# Swapping side chains in a minibinder for serine O-acetyltransferase

The target is serine O-acetyltransferase from Actinomycetes.

Target sequence: MTNIERTQCPYGPIALKDVIRADLAANKRDPGSQILLVGLRIAQASIGRFGPRHPVSLVTIVASRLVSELLFNVELRPKTRVGPGLAIYHRTGLVVNDHAVIGQDVKLRHGVTIGHKTAGGASPLIGDRVEIGAGAIILGDITVGDDAQIAAGSVVVKDVEPGAVVAGNPAVRIR

Starting binder: MARYPPRYQNLTPEERQRELADVRRRKAVFQDYLDENPDGPGAENVRWSLEDLDEEEAFLLAQ

Predicted structure:
Amino acid sequence: MTNIERTQCPYGPIALKDVIRADLAANKRDPGSQILLVGLRIAQASIGRFGPRHPVSLVTIVASRLVSELLFNVELRPKTRVGPGLAIYHRTGLVVNDHAVIGQDVKLRHGVTIGHKTAGGASPLIGDRVEIGAGAIILGDITVGDDAQIAAGSVVVKDVEPGAVVAGNPAVRIR
Amino acid sequence: MARYPPRYQNLTPEERQRELADVRRRKAVFQDYLDENPDGPGAENVRWSLEDLDEEEAFLLAQ
């Protein structure tokens, strides 16, 4: 029997308690970011267990979105694939397209936009331990390699090699 | 300039030292670039990043 494609949990194959623990540690004593992420992970776990259309998932998705979008002015939705340990600084104006992929231990500052370049186009894949400065814009079918750093306000429209540091609009490698 | 409560409040001394070292390492990369390329590509973006990192460093030192 081919399973009805089980919706994989958007945060990956780790236990809910472990992803929440990683998020709390990454946002230690920042109750706003911690509250946002706990709500997100509960909704993601529901998606992983029941699929996104199940009533439990719909309730948790709505609850997560009320917290993130209405309370904190953040667009980061539960179907988005986001690894554990996401650090969110200052939150306001963070917009992540739900087809983007974000690795583990990524740092996001306020005003960051991650999305597709054209309607219906693919969204970026952000690797592990990437650090994204305030106001950066990352667009299109691109990969930002592990350990990369993106300077504040930069516009990234091409792949970034692992470990690279990029800046500017359009962003270019500066190290 | 919007100041928000930093996530580093109530870190252990060891956690604070690690975060401070990380901030300083990241600042060094950006500062080295500006020292050699003050009007180079992305210099304004690098200055913005340094301002954010300076604020983070100042908070870590004030604990």

All structures and binding outcomes here are computed predictions; none is measured in an experiment.

## 1. F30K and Y33I

Is the F30K and Y33I variant a gain or a loss for binding?

Prediction: Seemingly a large loss, so the starting binder remains the parent, the best design so far. In its first helix, F30 rests against target A151, V165 and I174, and Y33 against I174. The variant cannot be placed reliably on the target. A charged lysine probably suits this nonpolar patch poorly, though losing the tyrosine ring may also matter.

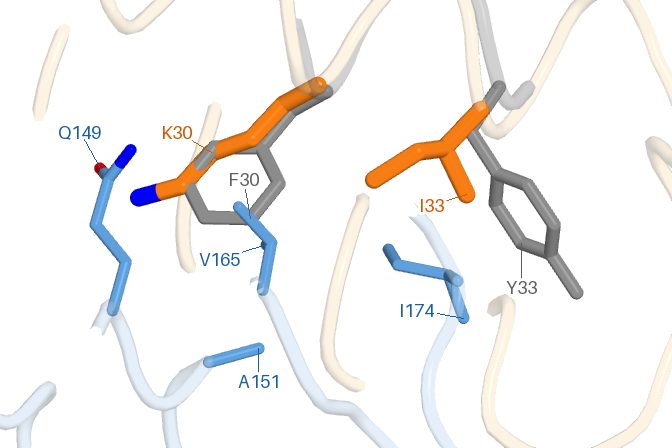
F30K and Y33I overlaid on the parent's pose near target A151, V165 and I174, with old side chains gray, new ones orange and target residues blue. Each close-up shows one of several predicted models, with close polar atoms joined by dashes; only those that persist from model to model count as bonds in the text.

## 2. N10K and V46E

Do N10K and V46E strengthen binding to the target?

Prediction: No, modelled binding gets far weaker, and the binder's position becomes uncertain. In the parent, loop residue N10 grazes target K28, while V46, in the second helix, sits at the edge of target A151, A167 and I174. Either swap could be responsible: one puts lysine near lysine, the other an acid beside nonpolar side chains.

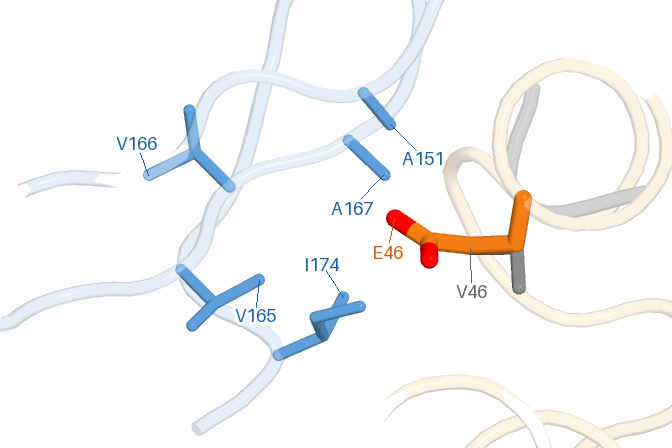
V46E overlaid on the parent's pose near target A151, A167 and I174.

## 3. P5Y and R7E

How should the P5Y and R7E variant rank against the parent?

Prediction: About level, and neither swap is kept. Binder position 5 makes no lasting contact with either side chain. Binder R7 leans on target A26 and hydrogen-bonds to Y89, but also lies near the positive K107. Glutamate gives up these contacts, suggesting that they are worth little on balance.

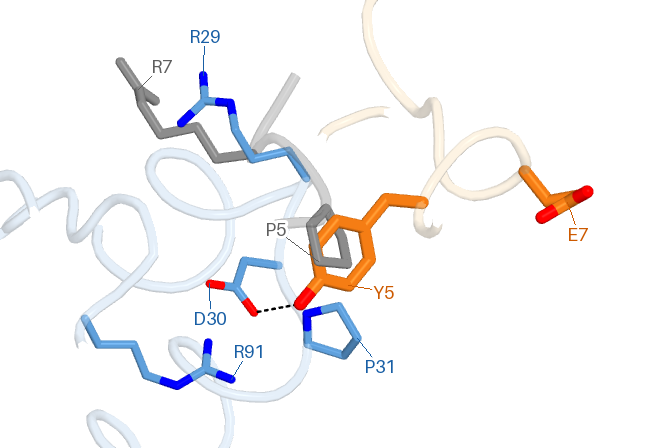
R7E and P5Y, with the parent overlaid on the new pose, near target R29, D30, P31 and R91.

## 4. R7E and F30L

Are R7E and F30L expected to increase affinity?

Prediction: No; little change is expected, and the parent stays. Binder position 7 again loses its contacts, and L30 only brushes target Q149, V165 and I174. New hydrogen bonds, from binder R26 to target Q149 and binder E56 to target Y89, may compensate. Leucine is perhaps tolerated because it keeps position 30 nonpolar.

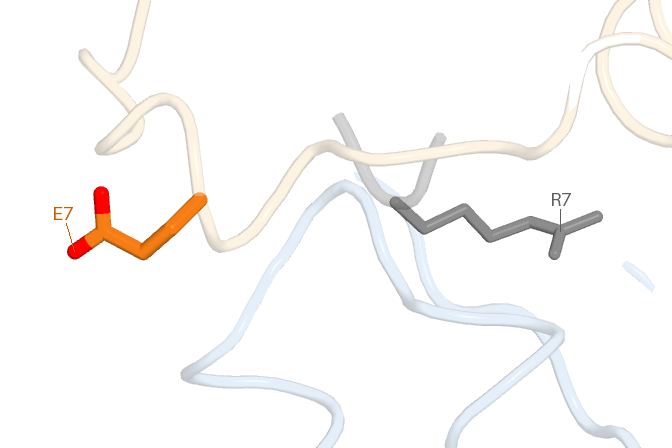
R7E, with the parent overlaid on the new pose and no target residue near enough to draw.

## 5. F30R and Y33W

Would you call F30R with Y33W a gain or a loss for binding?

Prediction: Seemingly a large loss, with no dependable bound structure. The swaps replace both binder rings that cover target I174. Position 33 stays aromatic this time, which casts suspicion on the charge at position 30, although tryptophan could also be too bulky.

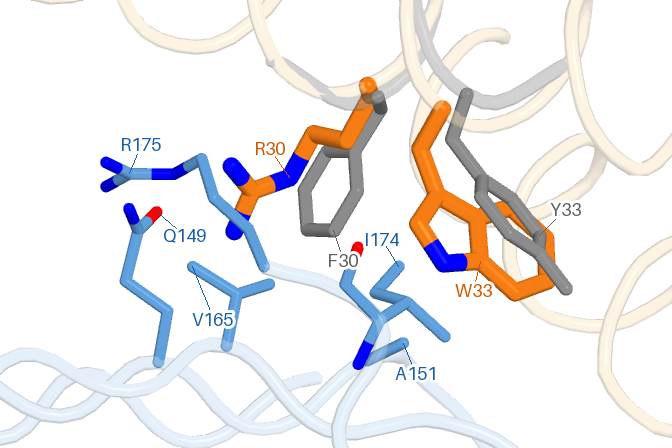
F30R and Y33W overlaid on the parent's pose near target A151, V165 and I174.

## 6. D22Q and V46L

Do D22Q and V46L make the binder hold more tightly?

Prediction: No, computed binding gets weaker. Binder D22 forms a salt bridge with target K107, which the neutral Q22 hardly reaches. The larger L46 settles against target A151, A167 and I174, but binder F30 loses its contact with A151. The missing bridge, crowding on the nonpolar patch, or both could explain the decline.

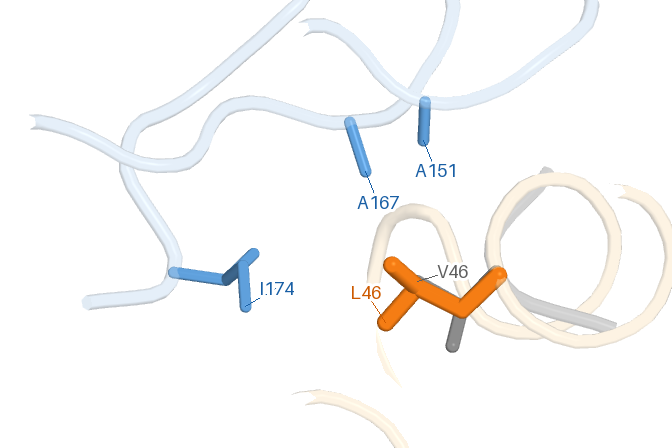
V46L beside target A151, A167 and I174.

## 7. Y4K and D22E

Where does the Y4K and D22E variant rank against the parent?

Prediction: Roughly level, so it is not adopted. Binder E22 preserves the salt bridge to target K107 and remains near the like-charged E131, while binder K4 only skims target H90. Alongside variant 6, this suggests that charge matters more than length at position 22.

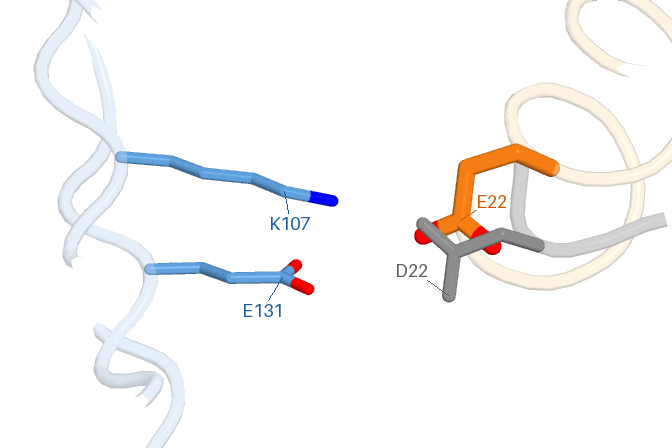
D22E beside target K107 and E131.

## 8. P5N and N45L

Should P5N and N45L raise affinity for the target?

Prediction: No; a large decrease is expected, and no reliable binding arrangement emerges. Binder N45 hydrogen-bonds to the backbone of target A152, G153 and G168. Leucine is similar in size, but its side chain cannot make those bonds. Since the parent's P5 has no stable contact, N45L is the likelier cause.

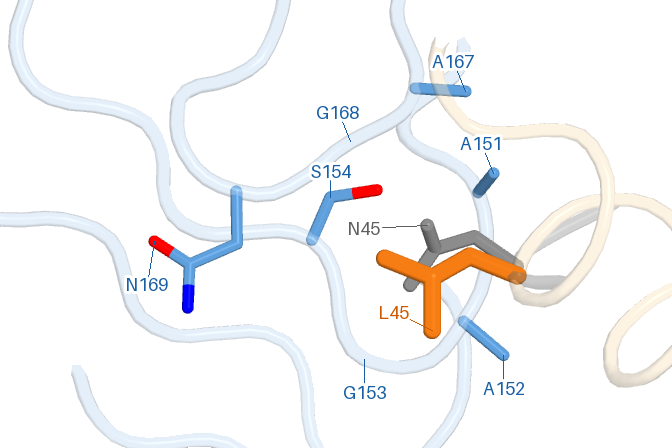
N45L beside target A152, G153 and G168.

## 9. Y4P and F30L

Is Y4P with F30L a gain or a loss, in your view?

Prediction: Seemingly neither; a wash, and the parent stays. Binder P4 lightly meets target H90, and L30 retains only a faint contact with target V165. Elsewhere, binder P5 settles against H90 and binder E15 gains a salt bridge to target R29, while binder R26 and V29 lose some packing. Leucine again looks acceptable at position 30.

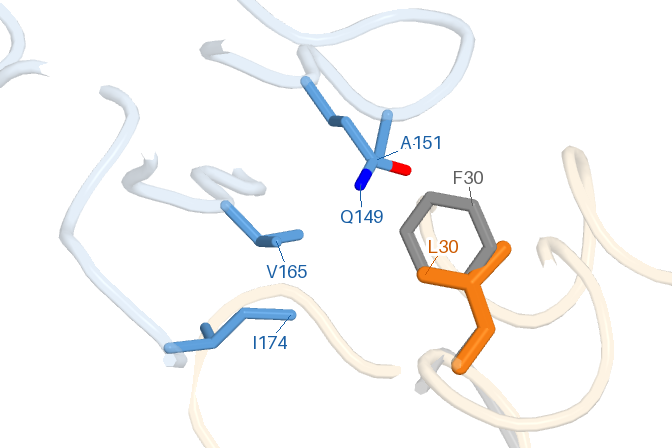
F30L near target Q149, A151, V165 and I174.

## 10. R3L and R26Q

Do R3L and R26Q strengthen binding?

Prediction: Yes, modelled binding strengthens, and this variant becomes the parent. Binder position 3 has no persistent contact before or after. Binder R26 forms a salt bridge with target E131 but sits close to the positive K107. Glutamine still lies against E131, and relief from repulsion may outweigh the lost bridge. Binder Y8, E15 and E56 also gain packing against target R29, K28 and Y89, respectively.

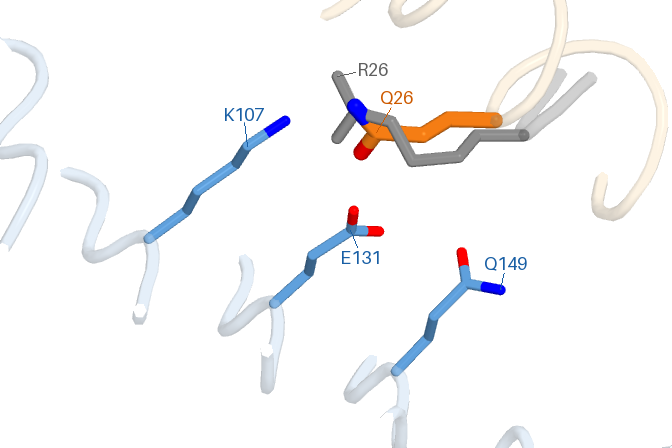
R26Q beside target K107, E131 and Q149.

## 11. F30Q and S49Q

How should the F30Q and S49Q variant rank against this parent?

Prediction: Far below it, with no trustworthy placement on the target. Binder F30 covers target A151 and V165, and binder S49 hydrogen-bonds to the backbone of target A152. Glutamine may be too polar for the first site, too long for the second, or both.

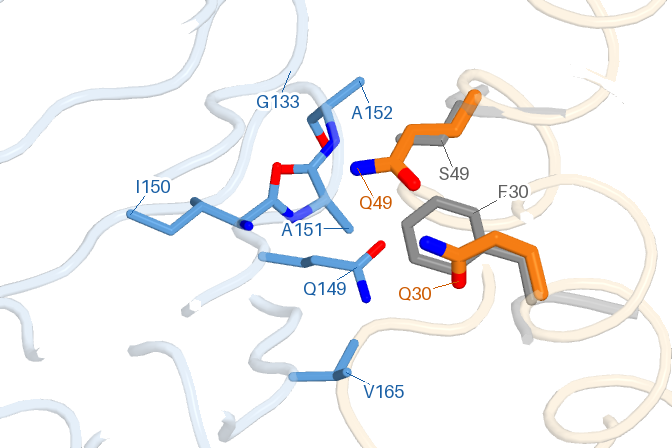
S49Q and F30Q overlaid on the parent's pose near target A151, A152 and V165.

## 12. L3R and N37E

Are L3R and N37E expected to increase affinity?

Prediction: Yes, an increase is expected, and both swaps carry forward. The restored binder R3 brushes target H90 and H110, while loop position 37 has no regular partner either way. Elsewhere, binder D32 gains a salt bridge to target R175, and binder Y8 leaves target R29. The swapped residues' own contacts do little to explain the gain.

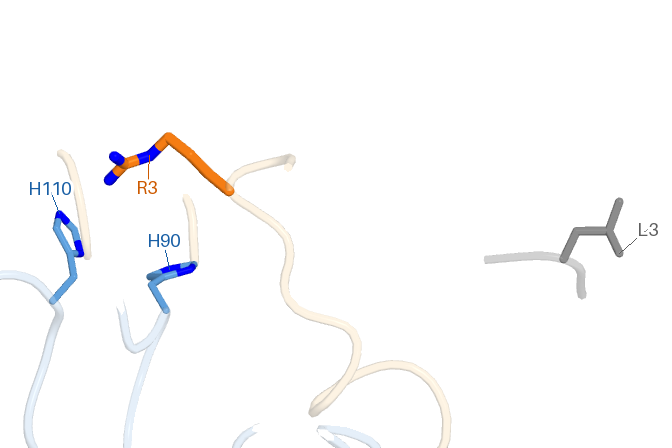
L3R, with the parent overlaid on the new pose, near target H90 and H110.

## 13. P5F and V29P

Do P5F and V29P amount to a gain or a loss for binding?

Prediction: Seemingly a gain, making this the new parent. Binder F5 touches target H90 more lightly than proline does, and binder P29 keeps the contact with target V165 but drops R175. Meanwhile, binder L11 comes to rest on target R29, and binder Q26 gains a backbone hydrogen bond with target Q149. Proline can bend a helix and may adjust the fit here, but neither swap is tested alone.

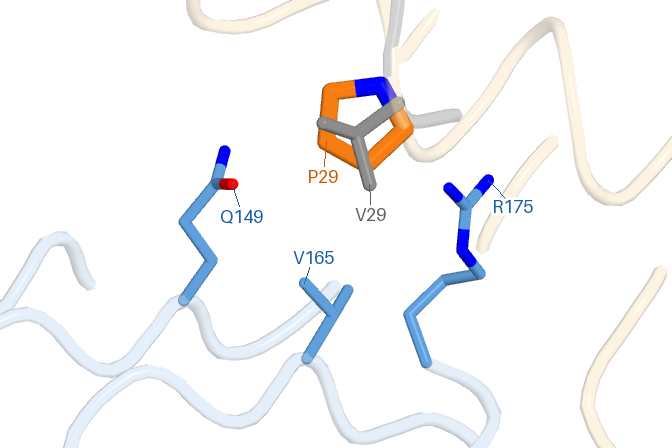
V29P near target Q149, V165 and R175.

## 14. D32E and E56D

Do D32E and E56D tighten binding?

Prediction: No, computed binding stays about the same, and the parent is retained. Binder E32 still pairs with target R175, and binder D56 with target R109. The shorter D56 no longer rests on target Y89, and binder Q26 loses a hydrogen bond to R109. Keeping the salt bridges appears to be enough.

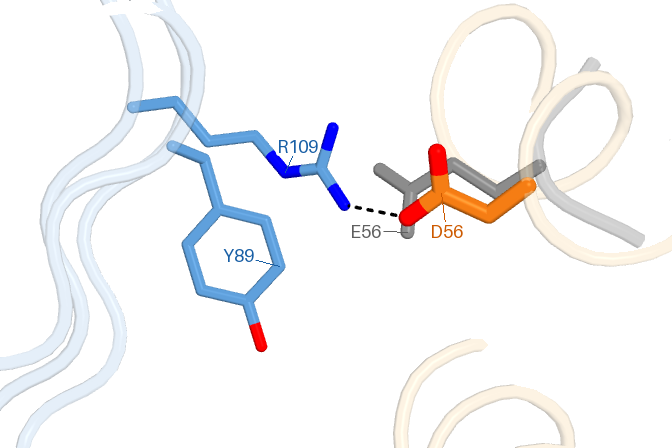
E56D beside target Y89 and R109.

## 15. S49A and D52G

Where should the S49A and D52G variant rank against the parent?

Prediction: Below it. Binder A49 nestles against target A151 but lacks the hydroxyl that bonds to the backbone of A152. Binder G52 gives up light contacts with target H110 and A134, and glycine tends to loosen helices. Either effect could contribute.

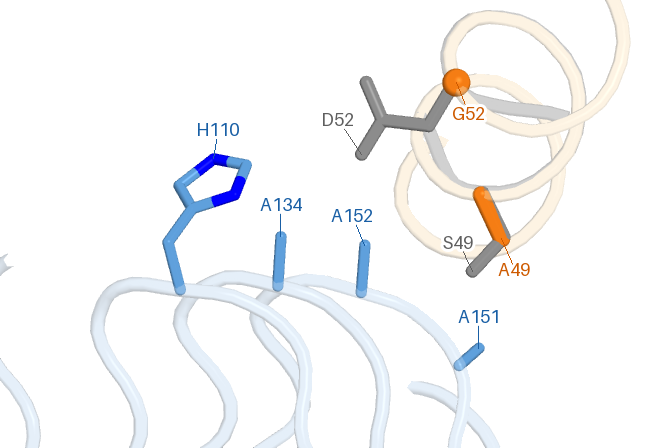
S49A and D52G near target H110, A134, A151 and A152.

## 16. E51R and E56D

Should E51R and E56D increase affinity?

Prediction: No; essentially no change is expected, and neither is kept. Binder position 51 makes no sustained contact with either charge. Binder D56 again holds the salt bridge to target R109, while its packing against target Y89 and binder Q26's bond to R109 disappear at little apparent cost.

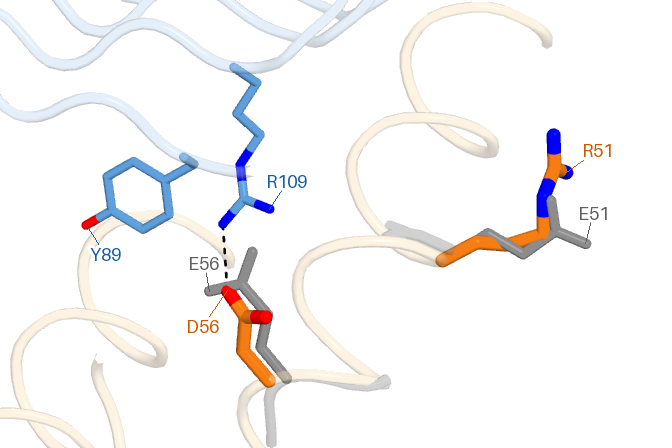
E56D and E51R shown with target Y89 and R109.

## What does this target want from a binder?

The best design is variant 13, which carries P5F, R26Q, V29P and N37E and is predicted to bind far better than the start.

Final binder: MARYFPRYQNLTPEERQRELADVRRQKAPFQDYLDEEPDGPGAENVRWSLEDLDEEEAFLLAQ

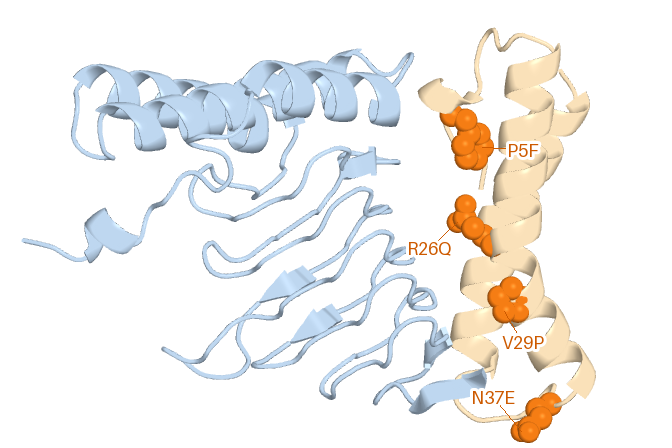
The whole final complex, with the target pale blue, the binder pale orange and side chains that differ from the start as orange spheres.

The predictions favor nonpolar cover for target A151, V165 and I174, supplied by binder P29, F30 and Y33, with leucine tolerated at position 30. In the second helix, they favor the small polar N45 and S49, which hydrogen-bond to the target backbone. Between them, W48, never swapped, lies against target A134, A152 and G153.

Around this core, they favor acids at binder positions 22, 32 and 56, facing target K107, R175 and R109; either aspartate or glutamate serves. At position 26, near the target's oppositely charged K107 and E131, neutral glutamine appears preferable to arginine.

Because the swaps come in pairs, blame for any single one is an inference. Still, the predictions favor avoiding charged or polar residues at position 30, an acid at 46, a neutral residue at 22, and replacements that disturb the hydrogen bonds of N45 or S49.